Q: The target is an HD/PDEase domain-containing protein from candidate-phyla bacteria: MKSLNQVKKEQFQIQRAIRFLIDCCLNREGDQKIANPKPVVMHSLRIGFDLLKRGYVKDIVIGAILHDVEEDAGVSIKEIEKRFGKKVAKIVEAVSYDPNIADNKERYLDTYKRIVKAGRDAIIVSVADHIDNADYYKYIKSKLTKKEVYEMWRVFFKIVASKISDESIYQELKTKMKKL

The starting nanobody, numbered sequentially, is: QVQLQESGGGLVQAGGSLRLSCTTSGFIFYSSAISWFRQAPGEEREFVGAIFVRGTAADYADSVEGRFTISRDNAKNTFYLQMNSLKTEDTAVYYCARVYRGGYFYRSSEFVDVWGQGTQVTVSS

Modelled complex:
Amino acid sequence: MKSLNQVKKEQFQIQRAIRFLIDCCLNREGDQKIANPKPVVMHSLRIGFDLLKRGYVKDIVIGAILHDVEEDAGVSIKEIEKRFGKKVAKIVEAVSYDPNIADNKERYLDTYKRIVKAGRDAIIVSVADHIDNADYYKYIKSKLTKKEVYEMWRVFFKIVASKISDESIYQELKTKMKKL
Amino acid sequence: QVQLQESGGGLVQAGGSLRLSCTTSGFIFYSSAISWFRQAPGEEREFVGAIFVRGTAADYADSVEGRFTISRDNAKNTFYLQMNSLKTEDTAVYYCARVYRGGYFYRSSEFVDVWGQGTQVTVSS
Repeated sequence: MKSLNQVKKEQFQIQRAIRFLIDCCLNREGDQKIANPKPVVMHSLRIGFDLLKRGYVKDIVIGAILHDVEEDAGVSIKEIEKRFGKKVAKIVEAVSYDPNIADNKERYLDTYKRIVKAGRDAIIVSVADHIDNADYYKYIKSKLTKKEVYEMWRVFFKIVASKISDESIYQELKTKMKKL
Repeated sequence: QVQLQESGGGLVQAGGSLRLSCTTSGFIFYSSAISWFRQAPGEEREFVGAIFVRGTAADYADSVEGRFTISRDNAKNTFYLQMNSLKTEDTAVYYCARVYRGGYFYRSSEFVDVWGQGTQVTVSS
């Protein structure tokens, strides 16, 4: 059982991560001008709070909240480690695509490989990310783009399903796969 | 407010070369790609190639792979499309574009948040 002080400490650490997400990503010019069907901040908050509500530990919750700040805002992994610790930094690094890989499908596959190599915590964050993303693919107008994101989602499922079958989030991933 | 300005278009004979420039007036988002699209008369805009702001990678449409090269001069905030071995089917208006979350969507005009005005490239036989 966590003490009151421990509960407060963890909640303030999560609050600091939310503040950092907002400071990095809110009101960016691109969010207002394009057909992107989901705002970055709301997406990150939804997946963080889903994991929190499922009882995942602080570092997984914070990793989810911050999972896109390197990709979207250029926050270095070193800065994330300094502010939020090595476990959070490892998660964010694993879920962030390698910007030196040009081909889109190859980049997806490289990221999935790194997520699996990083282990359980990174896999859980990436599963929550994929579950949330799937609700928004219907808003993509380009048939080719939509086909690609669905195809790579199914590849992700095949790669990770056996590795998290005992996790509470797995049933939602499986249900999302059936309705994809 | 960010603006993109293309230059370097013109008339060139088949087999020739041309270099287009795309100069940005401001800060380039970390998550962006700078993509080149082209549009022939009566056609949809089609992806030509892109360079990612994070890192050094570029990717190309199959139709231009090996003939076109994208590069960047960070000191000048300028992106270049070097077009070699030009063919008559390369005739089009060429646009540079900033793509939101470009690492995922660089091929899609749907995710362009800033367009340049375009520059005409005409390849004569």

A: Every structure and mutation effect discussed here is inferred from computational predictions rather than measured.

Q: The first step combines R54S and F105A. Binder Arg54 forms a salt bridge with target Glu70 and touches Glu71, Tyr97 and Pro99; Phe105 rests on target Thr145. How does predicted affinity change?

A: It drops sharply, and no reliable pose emerges. Both side chains shrink, probably costing charge pairing and packing, though their effects can't be separated.

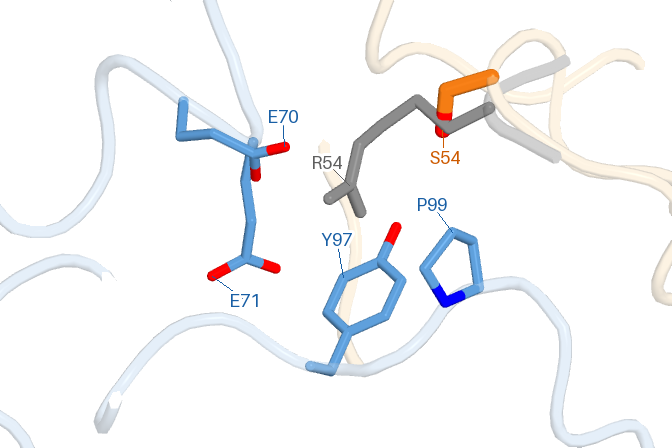
R54S near target Glu70, Glu71, Tyr97 and Pro99, with the old side chain gray, the new orange and target residues blue. Dashes in these pictures mark polar contacts in a single prediction; some don't hold up in repeat predictions, and the text doesn't count them.

Q: Binder Gly103's backbone hydrogen-bonds to target Arg107, and Glu110 to the backbone of target Lys141 and Ser142. Does G103Y with E110Y help, hurt or do neither?

A: It hurts predicted binding badly, leaving the nanobody's placement uncertain. Bulky rings may not fit these polar contacts.

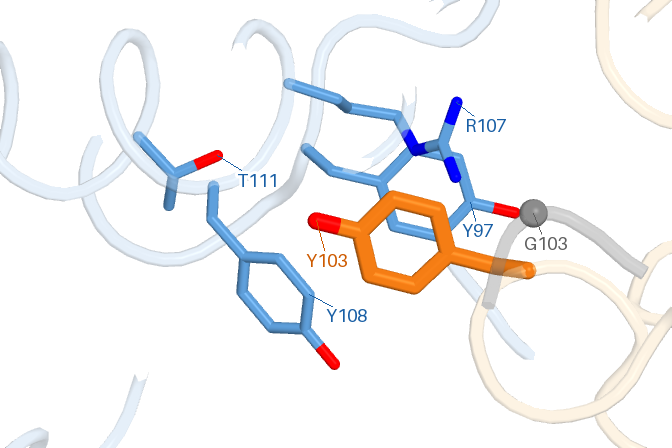
G103Y beside target Tyr97, Arg107 and Tyr108.

Q: Binder Thr56 hydrogen-bonds to target Asn100, while Ala57 lies against target Asn100 and Ala102. Do T56V and A57P strengthen or weaken the complex?

A: They greatly weaken the modelled complex, which has no dependable pose. Valine lacks a hydroxyl and proline restricts the backbone; either could disturb CDR2.

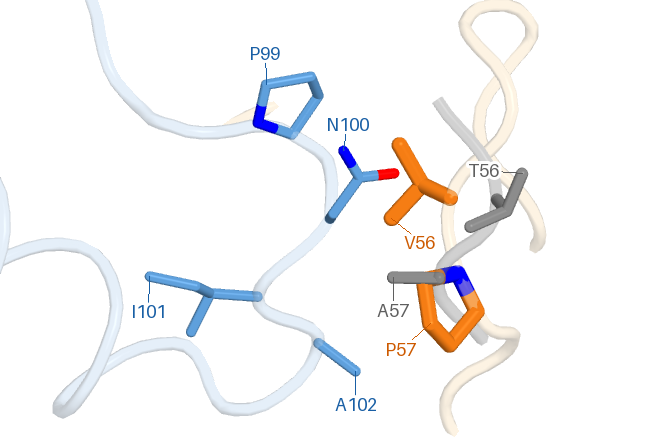
T56V and A57P beside target Pro99 through Ala102.

Q: Binder Tyr30 touches target Ala73 and Gly74, and Gly103 bonds to target Arg107. After Y30R and G103R, how well does the nanobody bind?

A: Less well, the prediction says. Arg30 keeps only target Gly74. Arg103 pairs with target Glu71 and touches Tyr97, but binder Tyr104 loses interactions with both, suggesting competition.

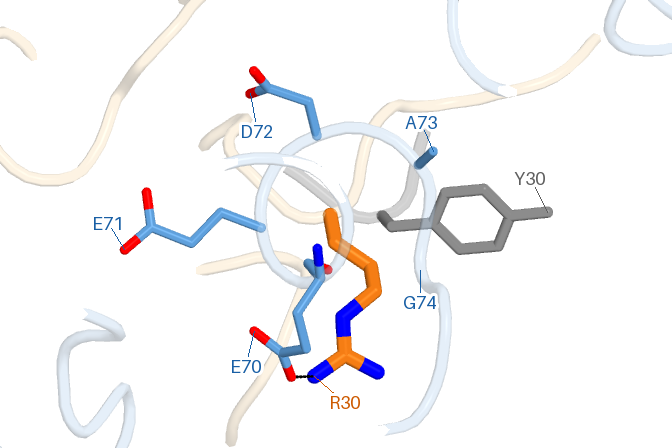
Y30R beside target Glu70 through Gly74.

Q: Y30L changes that same tyrosine, and F111R replaces a ring resting on target Asn36. Would you keep this variant or drop it?

A: Drop it; predicted binding suffers severely. Losing aromatic packing could be responsible, but there is no trustworthy pose to inspect.

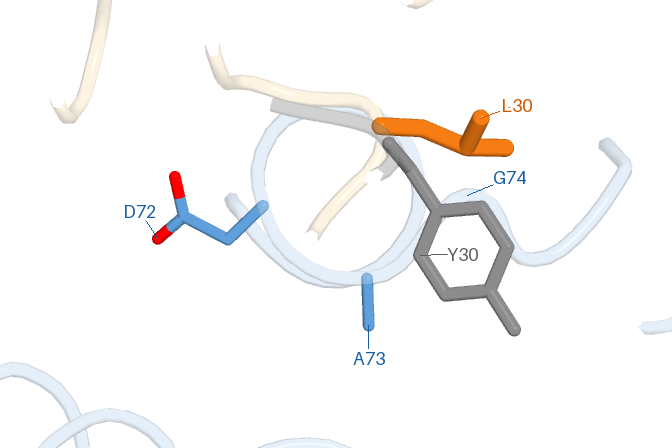
Y30L near target Asp72, Ala73 and Gly74.

Q: Binder Arg98 grazes target Glu29, and Ser108 grazes target Ser142 and Thr145. True or false: R98G with S108K changes binding very little.

A: False; predicted binding deteriorates greatly, with no clear placement. Such faint contacts don't explain that, though glycine might loosen the base of CDR3.

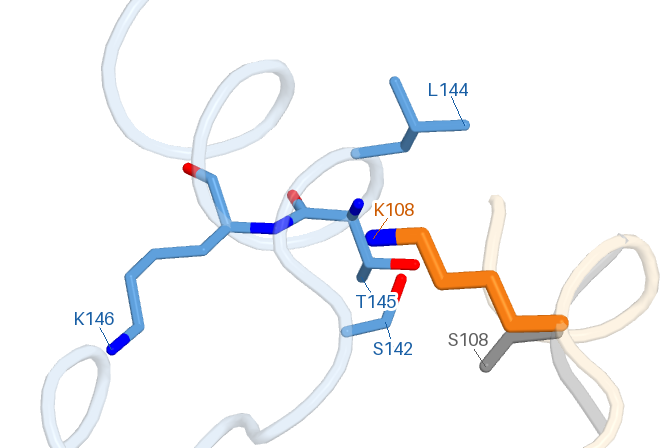
S108K laid onto the earlier design's pose, near target Ser142, Thr145 and Lys146.

Q: Binder Ala57 touches target Asn100 and Ala102; Tyr104 hydrogen-bonds to target Glu71 and touches Tyr97 and Tyr108. How do A57S and Y104F change affinity?

A: They are expected to lower it. Ser57 bonds to target Asn100's backbone, while Phe104 shifts toward target Glu148, Val149 and Met152. These gains may not repay the lost Glu71 bond and binder Tyr100's separation from target Asp31.

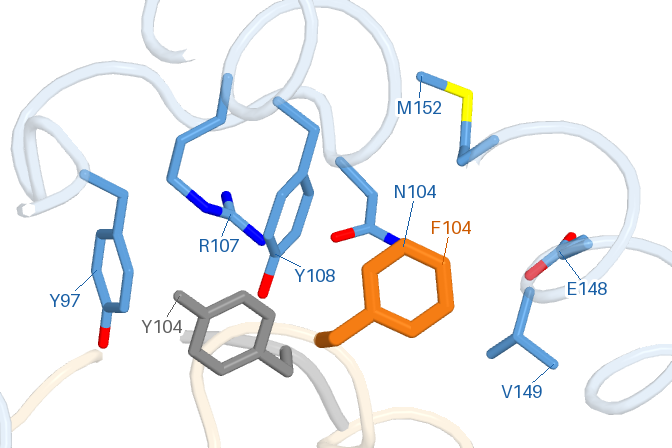
Y104F among target Tyr108, Glu148, Val149 and Met152.

Q: Binder Phe27 has no consistent target contact, and Ser108 only brushes target Ser142 and Thr145. How would you rate F27Y with S108D?

A: The pair helps predicted binding, and both mutations enter the working design. Asp108 hydrogen-bonds to both of those target residues, while Tyr27 still lacks a partner. A carboxylate suits serine and threonine, so Asp108 offers a plausible explanation, though it isn't tested alone.

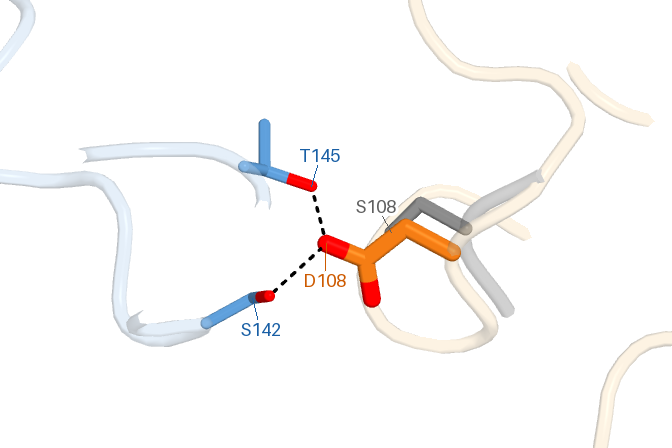
S108D beside target Ser142 and Thr145.

Q: Binder Tyr30 now bonds to target Glu70 and lies along Glu71 through Gly74; Tyr104 still bonds to target Glu71. Do Y30N and Y104F strengthen or weaken the complex?

A: They weaken it in the prediction. Asn30 retains only target Gly74, and Phe104 only target Tyr108. A thinner hold on the acidic stretch is the likely cost.

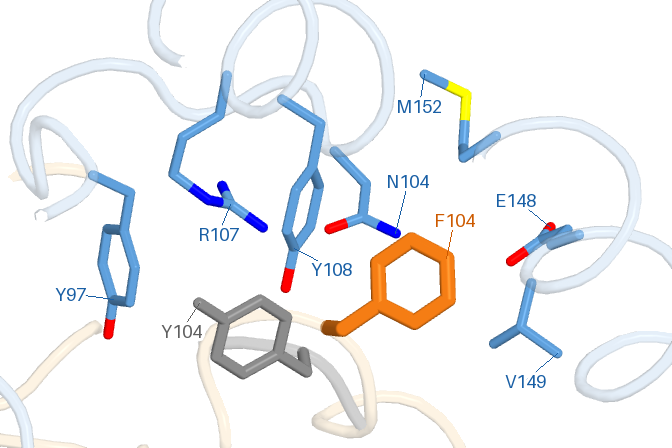
Y104F near target Tyr97, Arg107 and Tyr108.

Q: Binder Arg54 pairs with target Glu70, and Glu110 reaches the backbone of target Lys141 and Ser142. How good is binding after R54L and E110D?

A: It is predicted to be far poorer. Leu54 touches only target Pro99, and Asp110 hardly reaches the target. Lost charge at one position and lost length at the other could both matter.

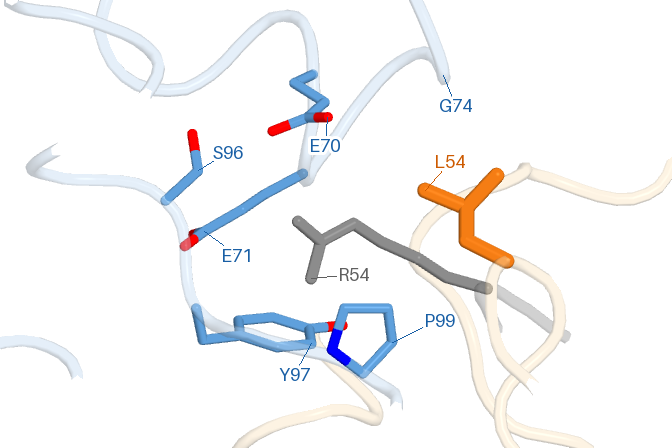
R54L near target Glu70, Tyr97 and Pro99.

Q: Binder Phe29 touches target Glu29, and Phe105 touches target Thr145. Would you keep or drop F29Y with F105Y?

A: Either way, predicted binding is about the same, so the working design stays. Tyr29 moves to target Arg28 and Tyr105 remains on Thr145. Neither hydroxyl appears to find a bonding partner.

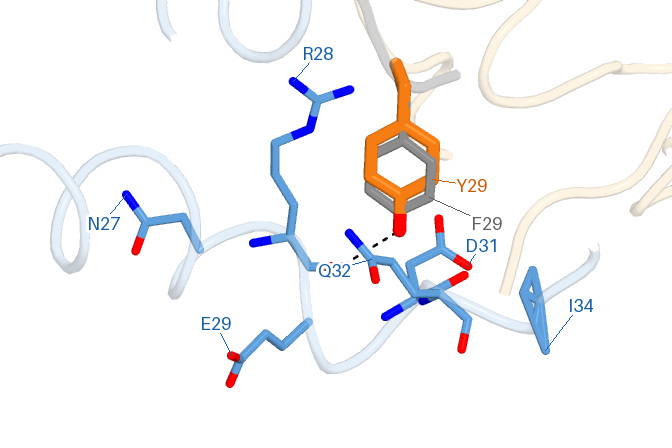
F29Y beside target Asn27, Arg28 and Glu29.

Q: Binder Ser31 touches target Asp72, while Tyr104 contacts target Glu71, Tyr97 and Tyr108. True or false: S31G with Y104W makes little difference.

A: False; predicted binding improves, and both mutations carry forward. Gly31 makes a backbone-to-backbone hydrogen bond with target Asp72. Trp104 spreads over target Asn104, Lys105, Tyr108, Val149 and Met152 and hydrogen-bonds to Glu148. Glycine may allow a closer approach, while the indole offers both breadth and a hydrogen-bond donor.

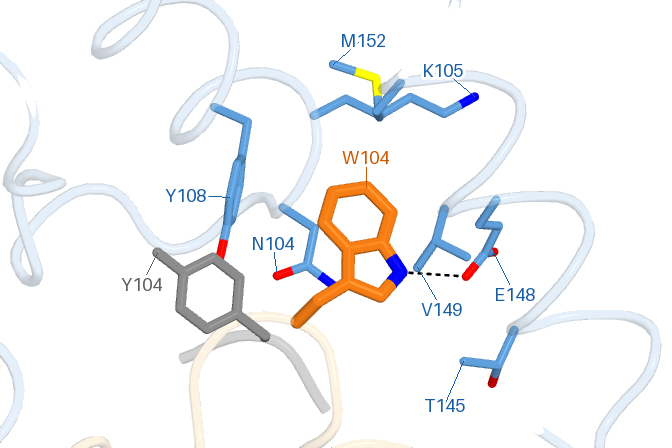
Y104W among target Asn104, Tyr108, Glu148, Val149 and Met152.

Q: Binder Arg54 pairs with target Glu70, and Arg101 with target Asp68 and Asp72. What do R54L and R101F do to affinity?

A: They cut predicted affinity steeply, leaving no credible pose. Hydrophobic side chains presumably cannot replace the charges facing this acidic surface.

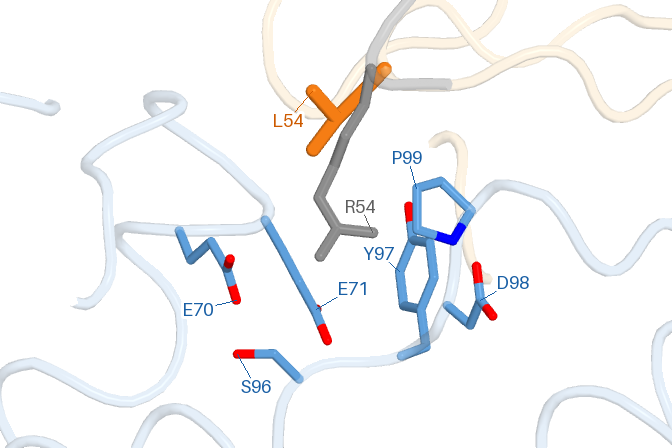
R54L beside target Glu70, Glu71, Tyr97 and Pro99.

Q: Binder Phe29 now rests on target Asp72, and Phe105 on target Thr145 and Val149. Is F29L with F105R helpful, harmful or neutral?

A: Harmful to predicted binding. Leu29 shifts to target Asn27, Arg105 finds no lasting contact, and binder Trp104 loses some interactions. An aromatic neighbor may help seat that tryptophan.

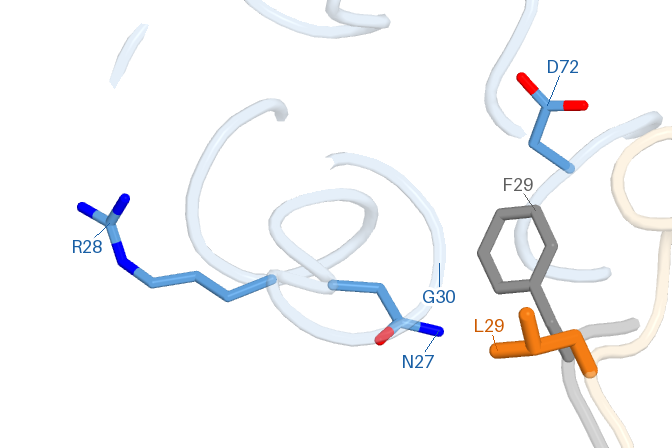
F29L near target Asn27, Arg28 and Asp72.

Q: Binder Thr56 bonds to target Asn100, and Arg101 bridges target Asp68 and Asp72. Do T56A and R101Y make the complex stronger or weaker?

A: Weaker, as modelled. Ala56 merely brushes Asn100. Tyr101 touches target Ile34 and bonds to Lys38's backbone, probably too little to offset the lost salt bridges and hydrogen bonds.

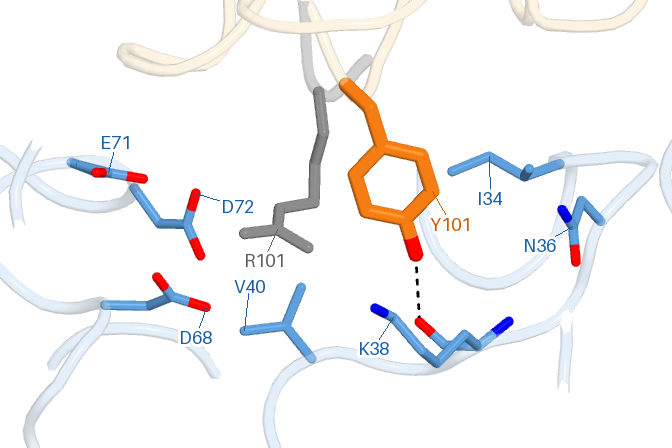
R101Y among target Ile34, Lys38, Asp68 and Asp72.

Q: Binder Tyr30 lines target Glu71 through Gly74; Arg54 binds target Glu70 and Tyr97's backbone. How does binding fare after Y30H and R54W?

A: Much worse, by the prediction. His30 bonds to Glu70's backbone but covers less of that stretch. Trp54 keeps arginine's neighbors without its salt bridge or hydrogen bond, suggesting that packing alone is insufficient there.

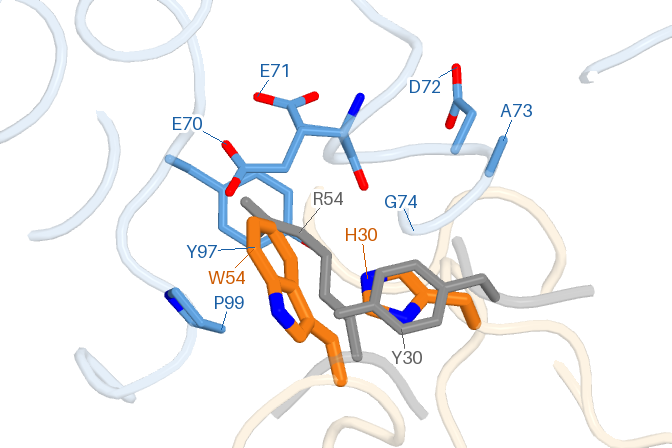
Y30H and R54W near target Glu70 through Gly74, Tyr97 and Pro99.

Q: Binder Tyr100 touches target Ile34, and Trp104 covers the patch around target Tyr108 and Val149. Keep or drop Y100H with W104S?

A: Drop it; computed binding suffers. His100 still touches Ile34, but Ser104 offers only a hydrogen bond to Tyr108. Losing the indole's packing is a plausible cause.

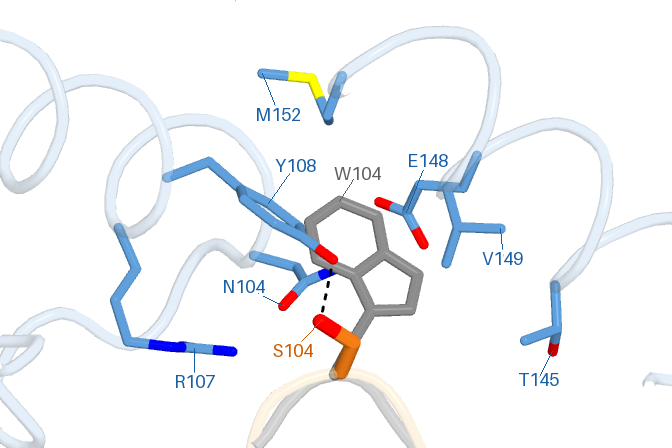
W104S among target Tyr108, Glu148, Val149 and Met152.

Q: Binder Phe29 lies against target Asp72, and Phe105 against target Thr145 and Val149. True or false: F29K with F105Y leaves binding nearly unchanged.

A: False; predicted binding improves, and both join the working design. Lys29 forms a salt bridge with Asp72, while Tyr105 moves onto target Ile140. The earlier step containing F105Y is neutral, which hints that the new charge matters, but neither step isolates it.

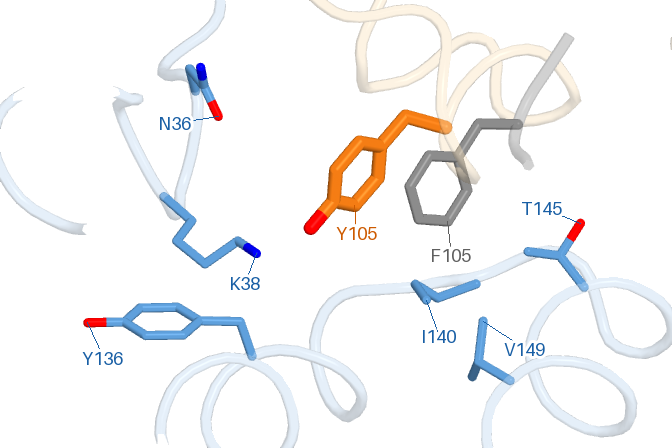
F105Y near target Ile140, Thr145 and Val149.

Q: Which design comes out best overall?

A: The one carrying F27Y, F29K, S31G, Y104W, F105Y and S108D. It has a confidently modelled interface and is predicted to bind far better than the start: QVQLQESGGGLVQAGGSLRLSCTTSGYIKYGSAISWFRQAPGEEREFVGAIFVRGTAADYADSVEGRFTISRDNAKNTFYLQMNSLKTEDTAVYYCARVYRGGWYYRDSEFVDVWGQGTQVTVSS

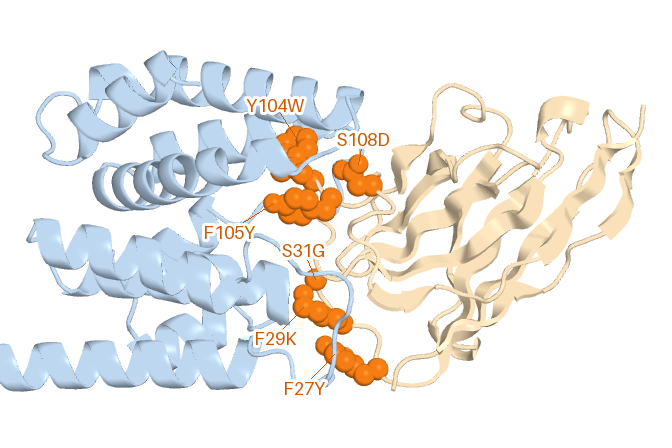
The final complex, with the target pale blue, the binder pale orange and side chains changed from the start as orange spheres.

Q: What does this target want from a binder?

A: The predictions favor positive side chains facing its acidic stretch: binder Arg54 at target Glu70, Arg101 at target Asp68 and Asp72, and Lys29 at that same Asp72. Alongside, they favor the binder's aromatic Tyr30 and small Gly31, with polar Thr56 bonding to target Asn100.

In CDR3, they favor a broad Trp104 against target Tyr108, Glu148 and Val149, aromatic rings at 105 and 111 beside target Ile140, and Asp108 and Glu110 near the target's Lys141–Ser142 loop.

Variants that remove either anchoring arginine, replace Tyr30 or Thr56, enlarge Gly103 or shrink binder position 104 all fare worse. Because the mutations come in pairs, each single-position preference remains an inference.